The target is a bacterial transcriptional regulator of the MerR family: MDGGAVTKTASEKLYYKIGEIAETLNINTSVLRFWETQFDVLSPSKTRTGHRLYSQYDFEQIKEIYRLLYVQKLTIAGARSRISLKKRDKNRAEADPAELLQGLCHELKELRKLL

The starting binder is a nanobody: QVQLVESGGGLVQPGGSLRLSCAASGSDISKKVVGWYRQAPGKQRELVAHIAKGDIEIYADSVKGRFTISRDNAKNTVYLQMNSLKPEDTAVYYCNERKGKITGPGQTLDESLYSWGQGTQVTVSS

Predicted structure:
């Protein structure tokens, strides 16, 4: 009976324009264009007239990049490394959860030695 | 003139909860990026959370899952619900709102981009 009411609580769009995302985060569109050159995970589609279309996935990546740079205060290189590490861990998790836990534990121990 | 007044701080035991409020005047917070920062003794001020337009919430790793930022546009007020408090959460908590856009893709944010409140003390101690 309640299967059609989900849209009242979900406001996600199929696609976002660059100006909408920039306005939401209160950043210049030039910042988003630069991130596209720096972060492989950020690869929006373009319209026939060249306007960028960001999927929900792209928007989630933009929010994570924003968080790493401005909340966690990482450099762009550091944020890129952090995103690469997440991608590797995701791939290992999909292959074998037990191996993921063991590998994560090992990498945390190695990182601690470098501190 | 933008003015931000924090309240709701206090002394609480570990594992406890507090709700901070930040009442704004002189600006419409529904159209702003508004945030909470904290400063522990001897440390630099750090971002805790902020809420962007469209109620997009962004959190520091240290508070994710324990703190919730929200806003009430009718009251022009931002809240920080703090649950499962730990001694390391002890700090003066400041709210702020961003006055200008971020223009540098990897630059540390300039404090002049924000209007700041006076702060409210939160102490987590047994």
């Amino acid at each position: 009976m309640d299967g059609g009411a989900v849209t009242k609580t979900a406001s996600e769009k199929l696609y976002y324009k660059i100006g909408e995302i920039a306005e939401t985060l209160n950043i210049n569109t030039s910042v988003l264009r630069f991130w596209e050159t720096q972060f492989d995970v950020l690869s929006p589609s373009k319209t026939r007239t060249g306007h960028r279309l960001y999927s929900q996935y792209d928007f989630e990546q933009i929010k994570e990049i924003y968080r790493l740079l401005y909340v966690q205060k990482l450099t762009i290189a550091g944020a890129r490394s952090r995103i690469s590490l997440k991608k590797r861990d995701k791939n290992r998790a999909e292959a074998d959860p037990a191996e993921l836990l063991q590998g994560l534990c090992h990498e945390l121990k190695e990182l601690r030695k470098l501190l | 003139q933008v003015q931000l007044v924090e309240s709701g701080g206090g002394l609480v035991q570990p594992g406890g909860s507090l709700r901070l409020s930040c009442a704004a005047s002189g600006s419409d917070i529904s159209k702003k990026v508004v945030g909470w920062y904290r400063q522990a003794p001897g440390k630099q001020r750090e971002l805790v959370a902020h809420i962007a337009k469209g109620d997009i919430e962004i959190y520091a790793d240290s508070v994710k899952g324990r703190f919730t930022i929200s806003r009430d546009n009718a009251k022009n007020t931002v809240y920080l619900q703090m649950n499962s408090l730990k001694p390391e959460d002890t700090a003066v908590y400041y709210c702020n709102e961003r006055k200008g856009k971020i223009t540098g893709p990897g630059q540390t944010l300039d404090e002049s981009l924000y209007s700041w409140g006076q702060g409210t003390q939160v102490t987590v101690s047994s």

The site is largely helical, with a loop at target residues N26 to N28. The nanobody's CDR3 runs along this loop and reaches target F34 and Y70, while CDR2 faces target E23, T24, K63, Y66 and R67. Framework residues meet target R67, V71 and Q72. Each chain is numbered sequentially, without an antibody scheme, and residues belong to the binder unless assigned to the target. All structures and binding outcomes here are computed predictions, and none comes from an experiment.

Round 1 combines A52D in CDR2 with T103L in CDR3, and predicted affinity falls sharply. In the starting design, A52 lightly brushes target T24 and L25, and T103 rests against target N28. The variant cannot be placed reliably on the target. A carboxylate may be costly to bury beside target L25, but neither substitution is tested alone. The starting design remains the current lead.

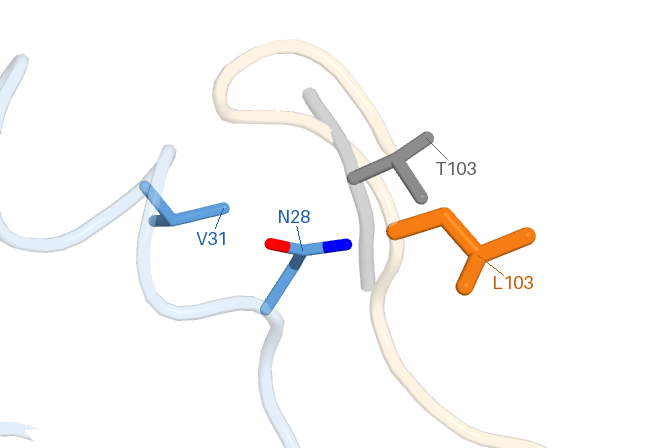
T103L is shown near target N28 and V31, with the old side chain gray, the new one orange and target residues blue. Each close-up shows one of several predicted models, with close polar atoms joined by dashes; the discussion ignores those that don't recur across predictions.

Round 2 makes V33L in CDR1 with D110E and S112L in CDR3, and the variant is predicted to bind more tightly. D110 has no lasting partner, whereas E110 forms a salt bridge with target K73, plausibly through the reach of its extra methylene. L33 only grazes the site, and position 112 has no steady contact before or after. The gain comes although K53 loses its hold on target T24 and R98 its hydrogen bond to the target L25 backbone. All three substitutions are kept.

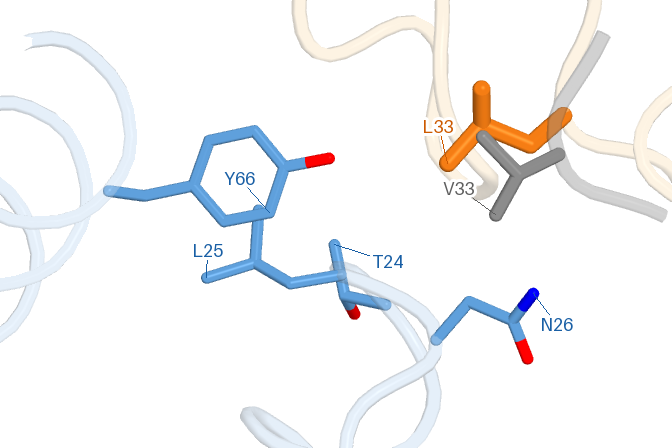
V33L is shown beside target T24, L25, N26 and Y66.

With Y59E in CDR2 and G100R and L109A in CDR3, round 3 comes out far behind in the prediction. In the current lead, Y59 skims target R67, V71 and Q72, G100 makes a backbone hydrogen bond with target N26, and L109 lies against target Y70. Alanine would cover less of that ring, but no dependable complex emerges to confirm a cause. The set is discarded.

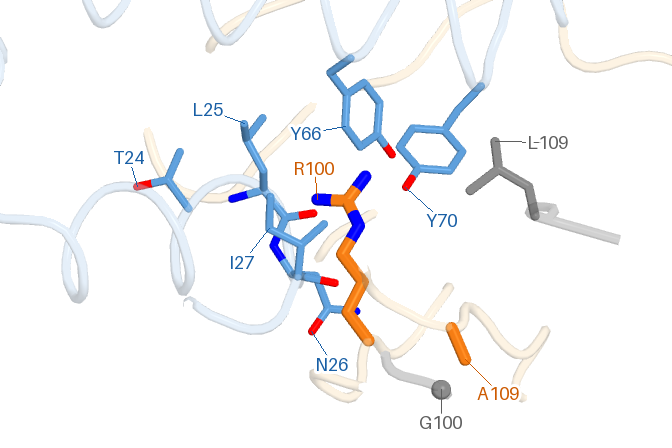
G100R and L109A are laid onto the earlier design's pose, near target N26, Y66 and Y70.

Round 4 introduces K53R and G54K in CDR2, and predicted affinity rises. K53 forms a salt bridge with target E23. R53 instead hydrogen-bonds to that residue's backbone and restores both packing and main-chain pairing with target T24, which K54 just reaches. L33 also settles against target N26, while T103 leaves target N28. Closer seating of CDR2 may explain the gain, and both substitutions carry forward.

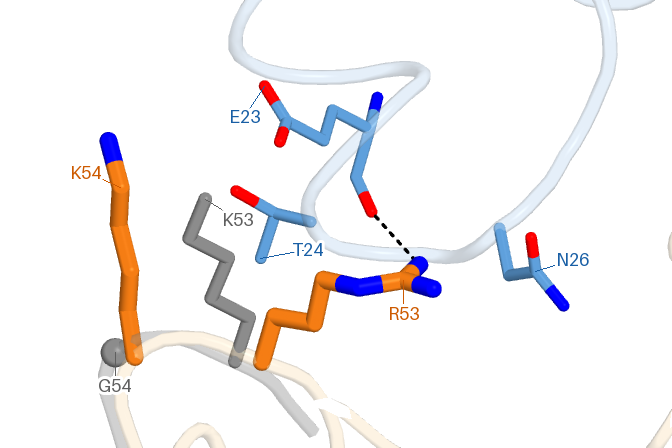
K53R and G54K appear with target E23, T24 and N26.

Round 5 pairs I56R with Y59F in CDR2 and is predicted to bind far more weakly, so neither is kept. I56 sits against target T24 and K63, and Y59 lies at the edge of target R67 and V71. The variant has no trustworthy modelled position. Repulsion between the new arginine and target K63 is one possible reason.

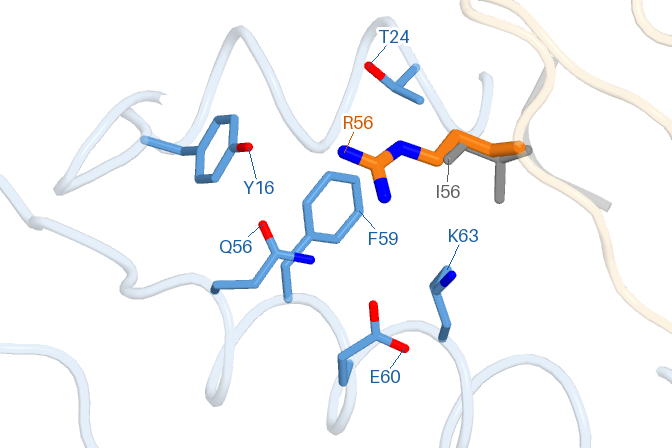
I56R is drawn among target residues including T24, F59, E60 and K63.

Round 6 tries Y59F with G100M and K101R in CDR3, and predicted affinity is about unchanged. F59 gains a backbone hydrogen bond with target R67, and R101 adds a salt bridge to target E23 and a hydrogen bond to the target I27 backbone. Position 100 loses its backbone bond with target N26, so gains and losses may cancel. The tolerance of Y59F here points to I56R as the likelier problem in round 5. The current lead stands.

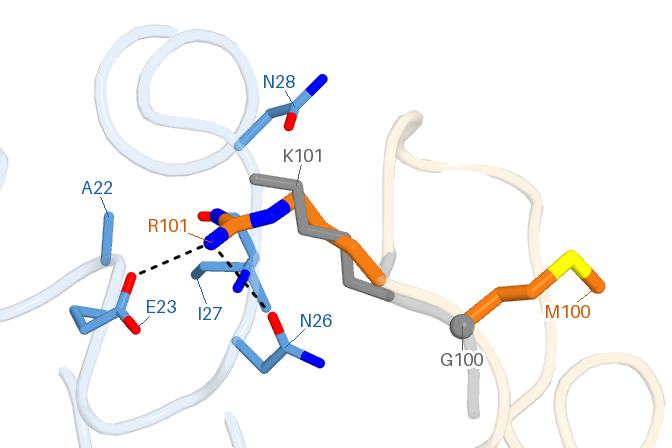
K101R and G100M are shown with target A22, E23, N26, I27 and N28.

In round 7, I58L in CDR2 and G106F in CDR3 come out ahead in the prediction. L58 keeps the isoleucine's contacts with target Y66 and R67 and extends to target K63. F106 lays a ring against target F34, where glycine has no steady contact. Both plausibly bury more nonpolar surface, though their contributions cannot be separated. Both enter the current lead.

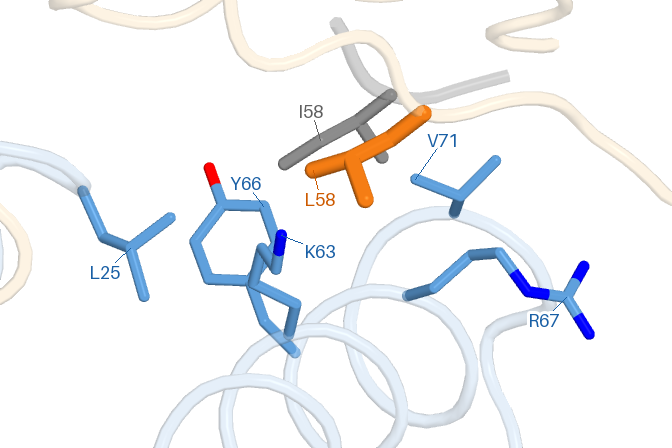
I58L is shown among target L25, K63, Y66, R67 and V71.

Round 8 brings A52K, K101R and E110D, and predicted affinity falls steeply. K52 and R101 each form a salt bridge with target E23, and D110 retains the one with target K73, so glutamate's length is not essential there. However, H50 loses its hydrogen bond to target Y66, R53 its main-chain pairing with target T24, and L33 its packing against target N26. Since K101R is tolerated in round 6, lysine in place of the small A52 may be unseating CDR2. Nothing is retained.

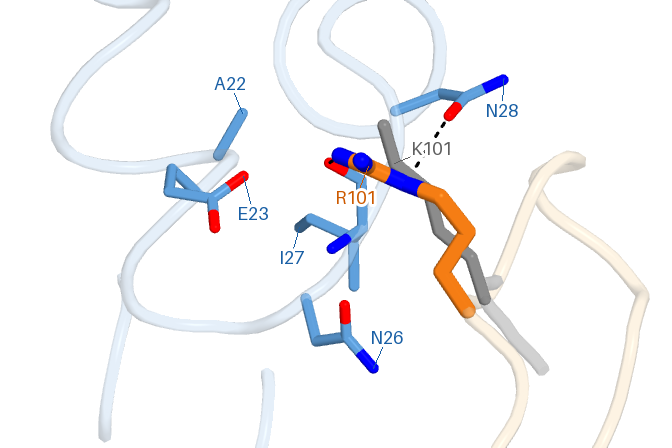
K101R appears beside target A22, E23, N26, I27 and N28.

Round 9, with L33A in CDR1 and Q107N and L109Y in CDR3, is predicted to bind much more weakly and is set aside. Alanine gives up the contact of L33 with target N26. Position 107 still grazes target Y70, and Y109 lies against that ring as leucine does. Lost packing may contribute, but the contacts hardly explain so large a drop.

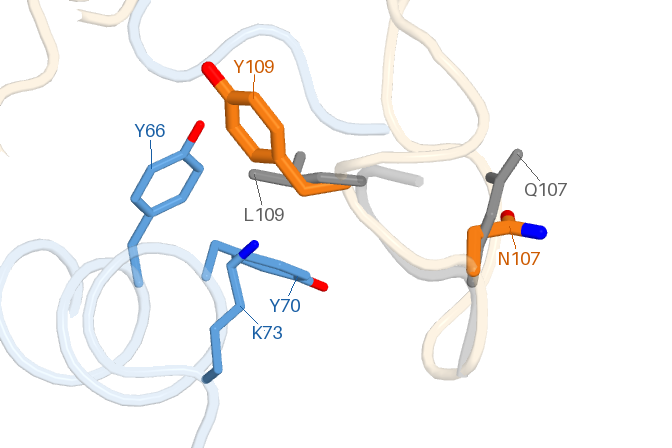
L109Y and Q107N are drawn with target Y66, Y70 and K73.

L58V in CDR2 and G104V in CDR3 make up round 10, which comes out behind in the prediction. The shorter V58 still meets target Y66 and R67 but no longer reaches target K63. Position 104 only brushes target V31 either way. Reduced packing or the loss of glycine's backbone freedom could be responsible, and the current lead is unchanged.

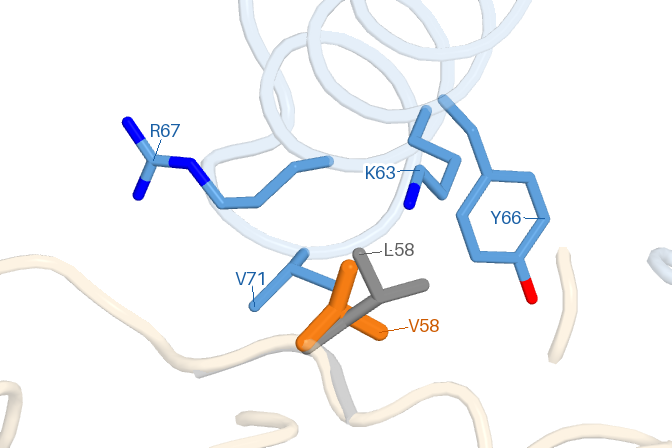
L58V is shown with target K63, Y66, R67 and V71.

Round 11 places R98L and I102Y in CDR3, and predicted affinity falls. Leucine cannot reproduce the hydrogen bonds from R98 to target Y66 and the backbone of target L25 and N26. Y102 preserves the isoleucine's contacts and adds target Y66, but L109 comes away from target Y70. The cost may lie in the missing bonds or in crowding by the larger ring. Neither substitution is kept.

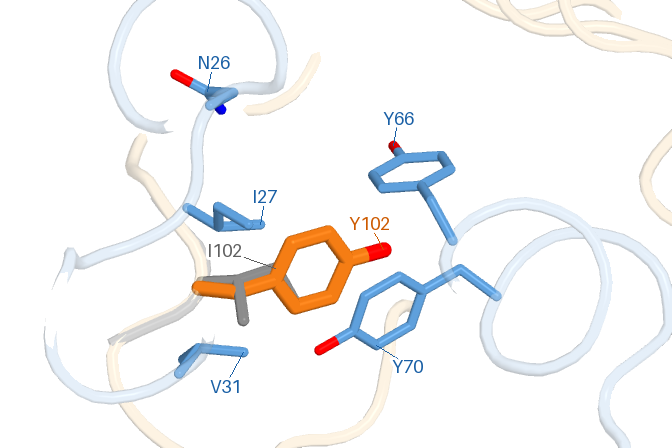
I102Y is drawn among target N26, I27, V31, Y66 and Y70.

Round 12 combines A52D, K54G and I56L in CDR2 with P105R in CDR3, and lands far behind in the prediction. In the current lead, K54, I56 and P105 rest against target T24, K63 and F34, respectively. The variant yields no reliable complex and is dropped. A52D has accompanied such a result before, which casts suspicion on it without isolating it.

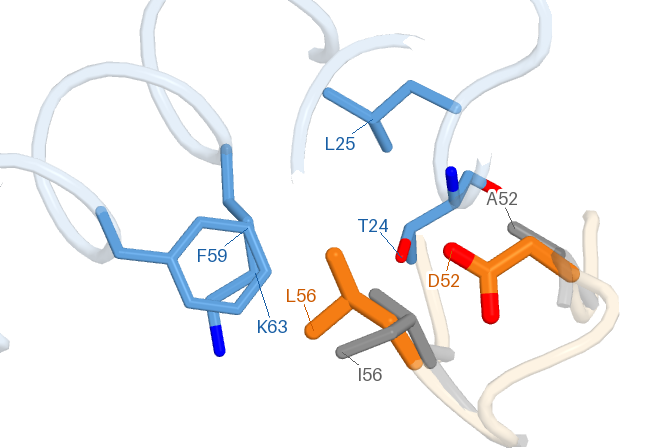
I56L and A52D are laid onto the earlier design's pose, beside target T24, L25, F59 and K63.

Round 13 makes A52L and R53A in CDR2 with R98V and K99R in CDR3, and the variant is predicted to bind more tightly. Where A52 only skims the surface, L52 packs against target Y66, and H50 gains contact with target V71. A53 stays against target T24, while position 99 still has no steady partner. The hydrogen bonds of R53 and R98 disappear, so they are dispensable in this setting. Nonpolar packing may repay more than polar bonds that must compete with water, and I102Y now looks the more suspect change in round 11. All four substitutions carry forward.

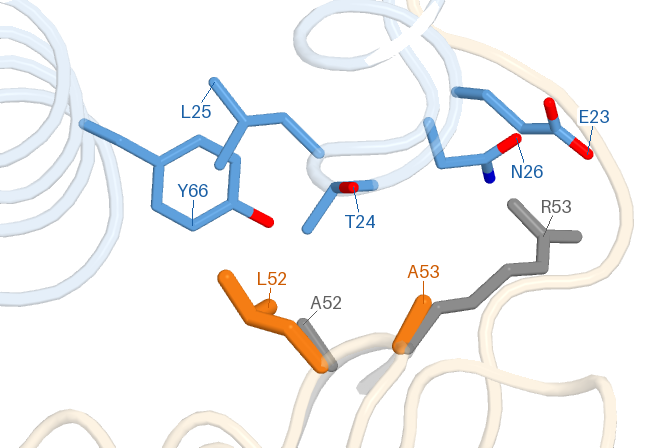
R53A and A52L appear with target E23, T24, L25, N26 and Y66.

In round 14, L58A and I102A bring a large fall in predicted affinity. A102 keeps the main-chain pairing with target N26 and N28 but loses the isoleucine's packing against target I27 and Y70. A58 still touches target Y66 and R67, while H50 parts from target V71. Backbone pairing apparently cannot make up for the lost side-chain bulk, and the current lead stays.

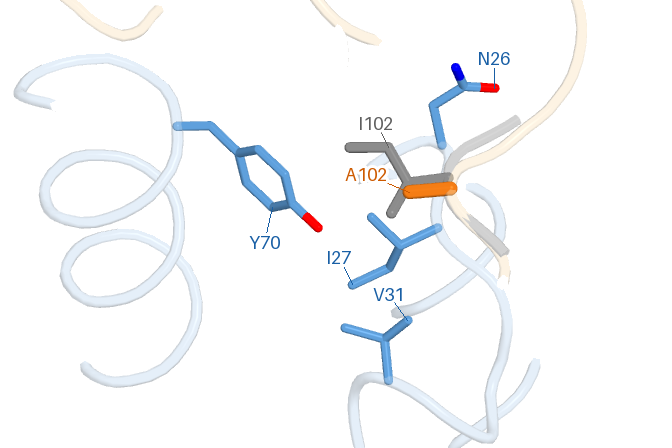
I102A is shown beside target N26, I27, V31 and Y70.

Round 15 tests L33T, I56E and T103F, one in each CDR, and comes out behind in the prediction. E56 gains a salt bridge with target K63 but loses the isoleucine's contact with target F59. T33 only grazes target N26, and H50 again leaves target V71. F103 stays against target N28 and adds a backbone hydrogen bond with target S30. The new polar bonds seem not to offset the lost packing, and none of the changes is adopted.

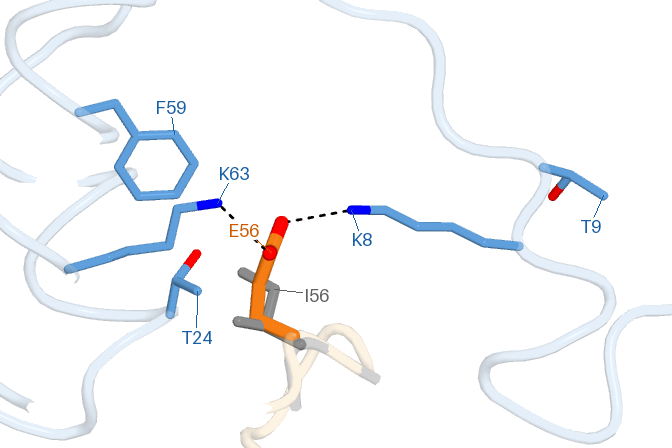
I56E is drawn with target residues including T24, F59 and K63.

Round 16 joins L52Y, A53P and D55T in CDR2 to T103F, and is predicted to bind far more weakly. In the current lead, L52 and A53 lie against target Y66 and T24, and D55 has no lasting contact. The variant's placement is uncertain, so its contacts cannot be read. Because T103F still allows a defined complex in round 15, tyrosine's bulk or proline's backbone constraint is a likelier cause. The set is discarded.

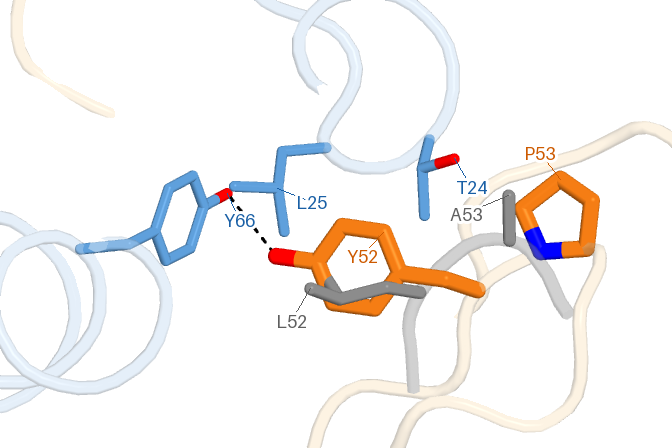
L52Y and A53P are shown near target T24, L25 and Y66.

With L109V and E110P in CDR3, round 17 sees predicted affinity fall. Valine loses the leucine's contact with target Y70, and proline removes the salt bridge with target K73. Either loss could account for the result, and neither substitution is kept.

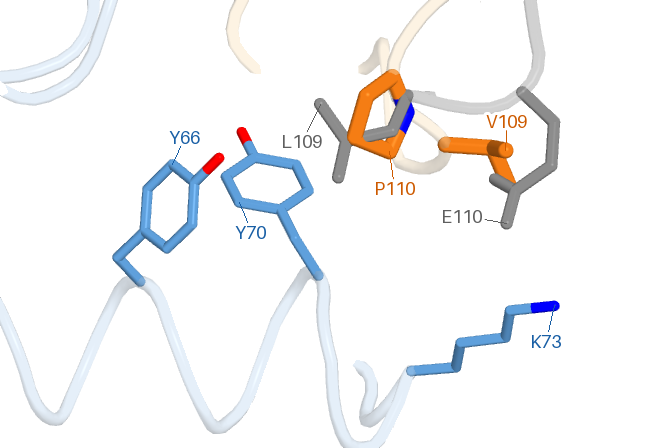
L109V and E110P appear beside target Y66, Y70 and K73.

The best design overall is the one from round 13: QVQLVESGGGLVQPGGSLRLSCAASGSDISKKLVGWYRQAPGKQRELVAHILAKDIELYADSVKGRFTISRDNAKNTVYLQMNSLKPEDTAVYYCNEVRGKITGPFQTLEELLYSWGQGTQVTVSS

Relative to the start, it carries V33L, A52L, K53A, G54K, I58L, R98V, K99R, G106F, D110E and S112L. It is predicted to bind far more tightly, and its interface is modelled with confidence.

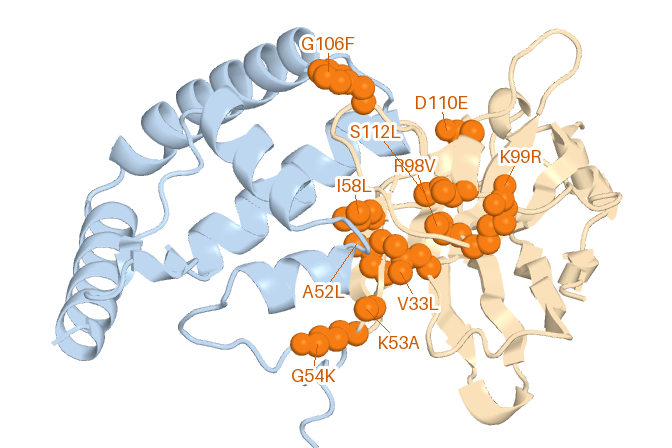
The final complex is shown with the target pale blue, the binder pale orange and the side chains that differ from the start as orange spheres.

For this target, the predictions favor medium-sized nonpolar side chains around target Y66 and Y70. In CDR2, leucines at 52 and 58 join H50 against target Y66, and I56 covers target F59 and K63. In CDR3, I102 packs against target I27 and Y70 while its backbone pairs with target N26 and N28, and L109 also covers target Y70. P105 and an aromatic residue at 106 meet target F34, and L33 rests against target N26. Acidic side chains complete the interface, with D61 facing target R67 and R82, and E110 facing target K73. Positions 53 and 98 need not be arginine when position 52 is leucine.

The predictions disfavor variants with a charge at 52 or 56, a tyrosine at 52, 102 or 109, or a smaller side chain at 33, 58, 102 or 109, although each of these preferences is inferred from substitutions made in groups. Across the rounds, they favor keeping close nonpolar packing and backbone pairing with the target loop over adding salt bridges that disturb the fit.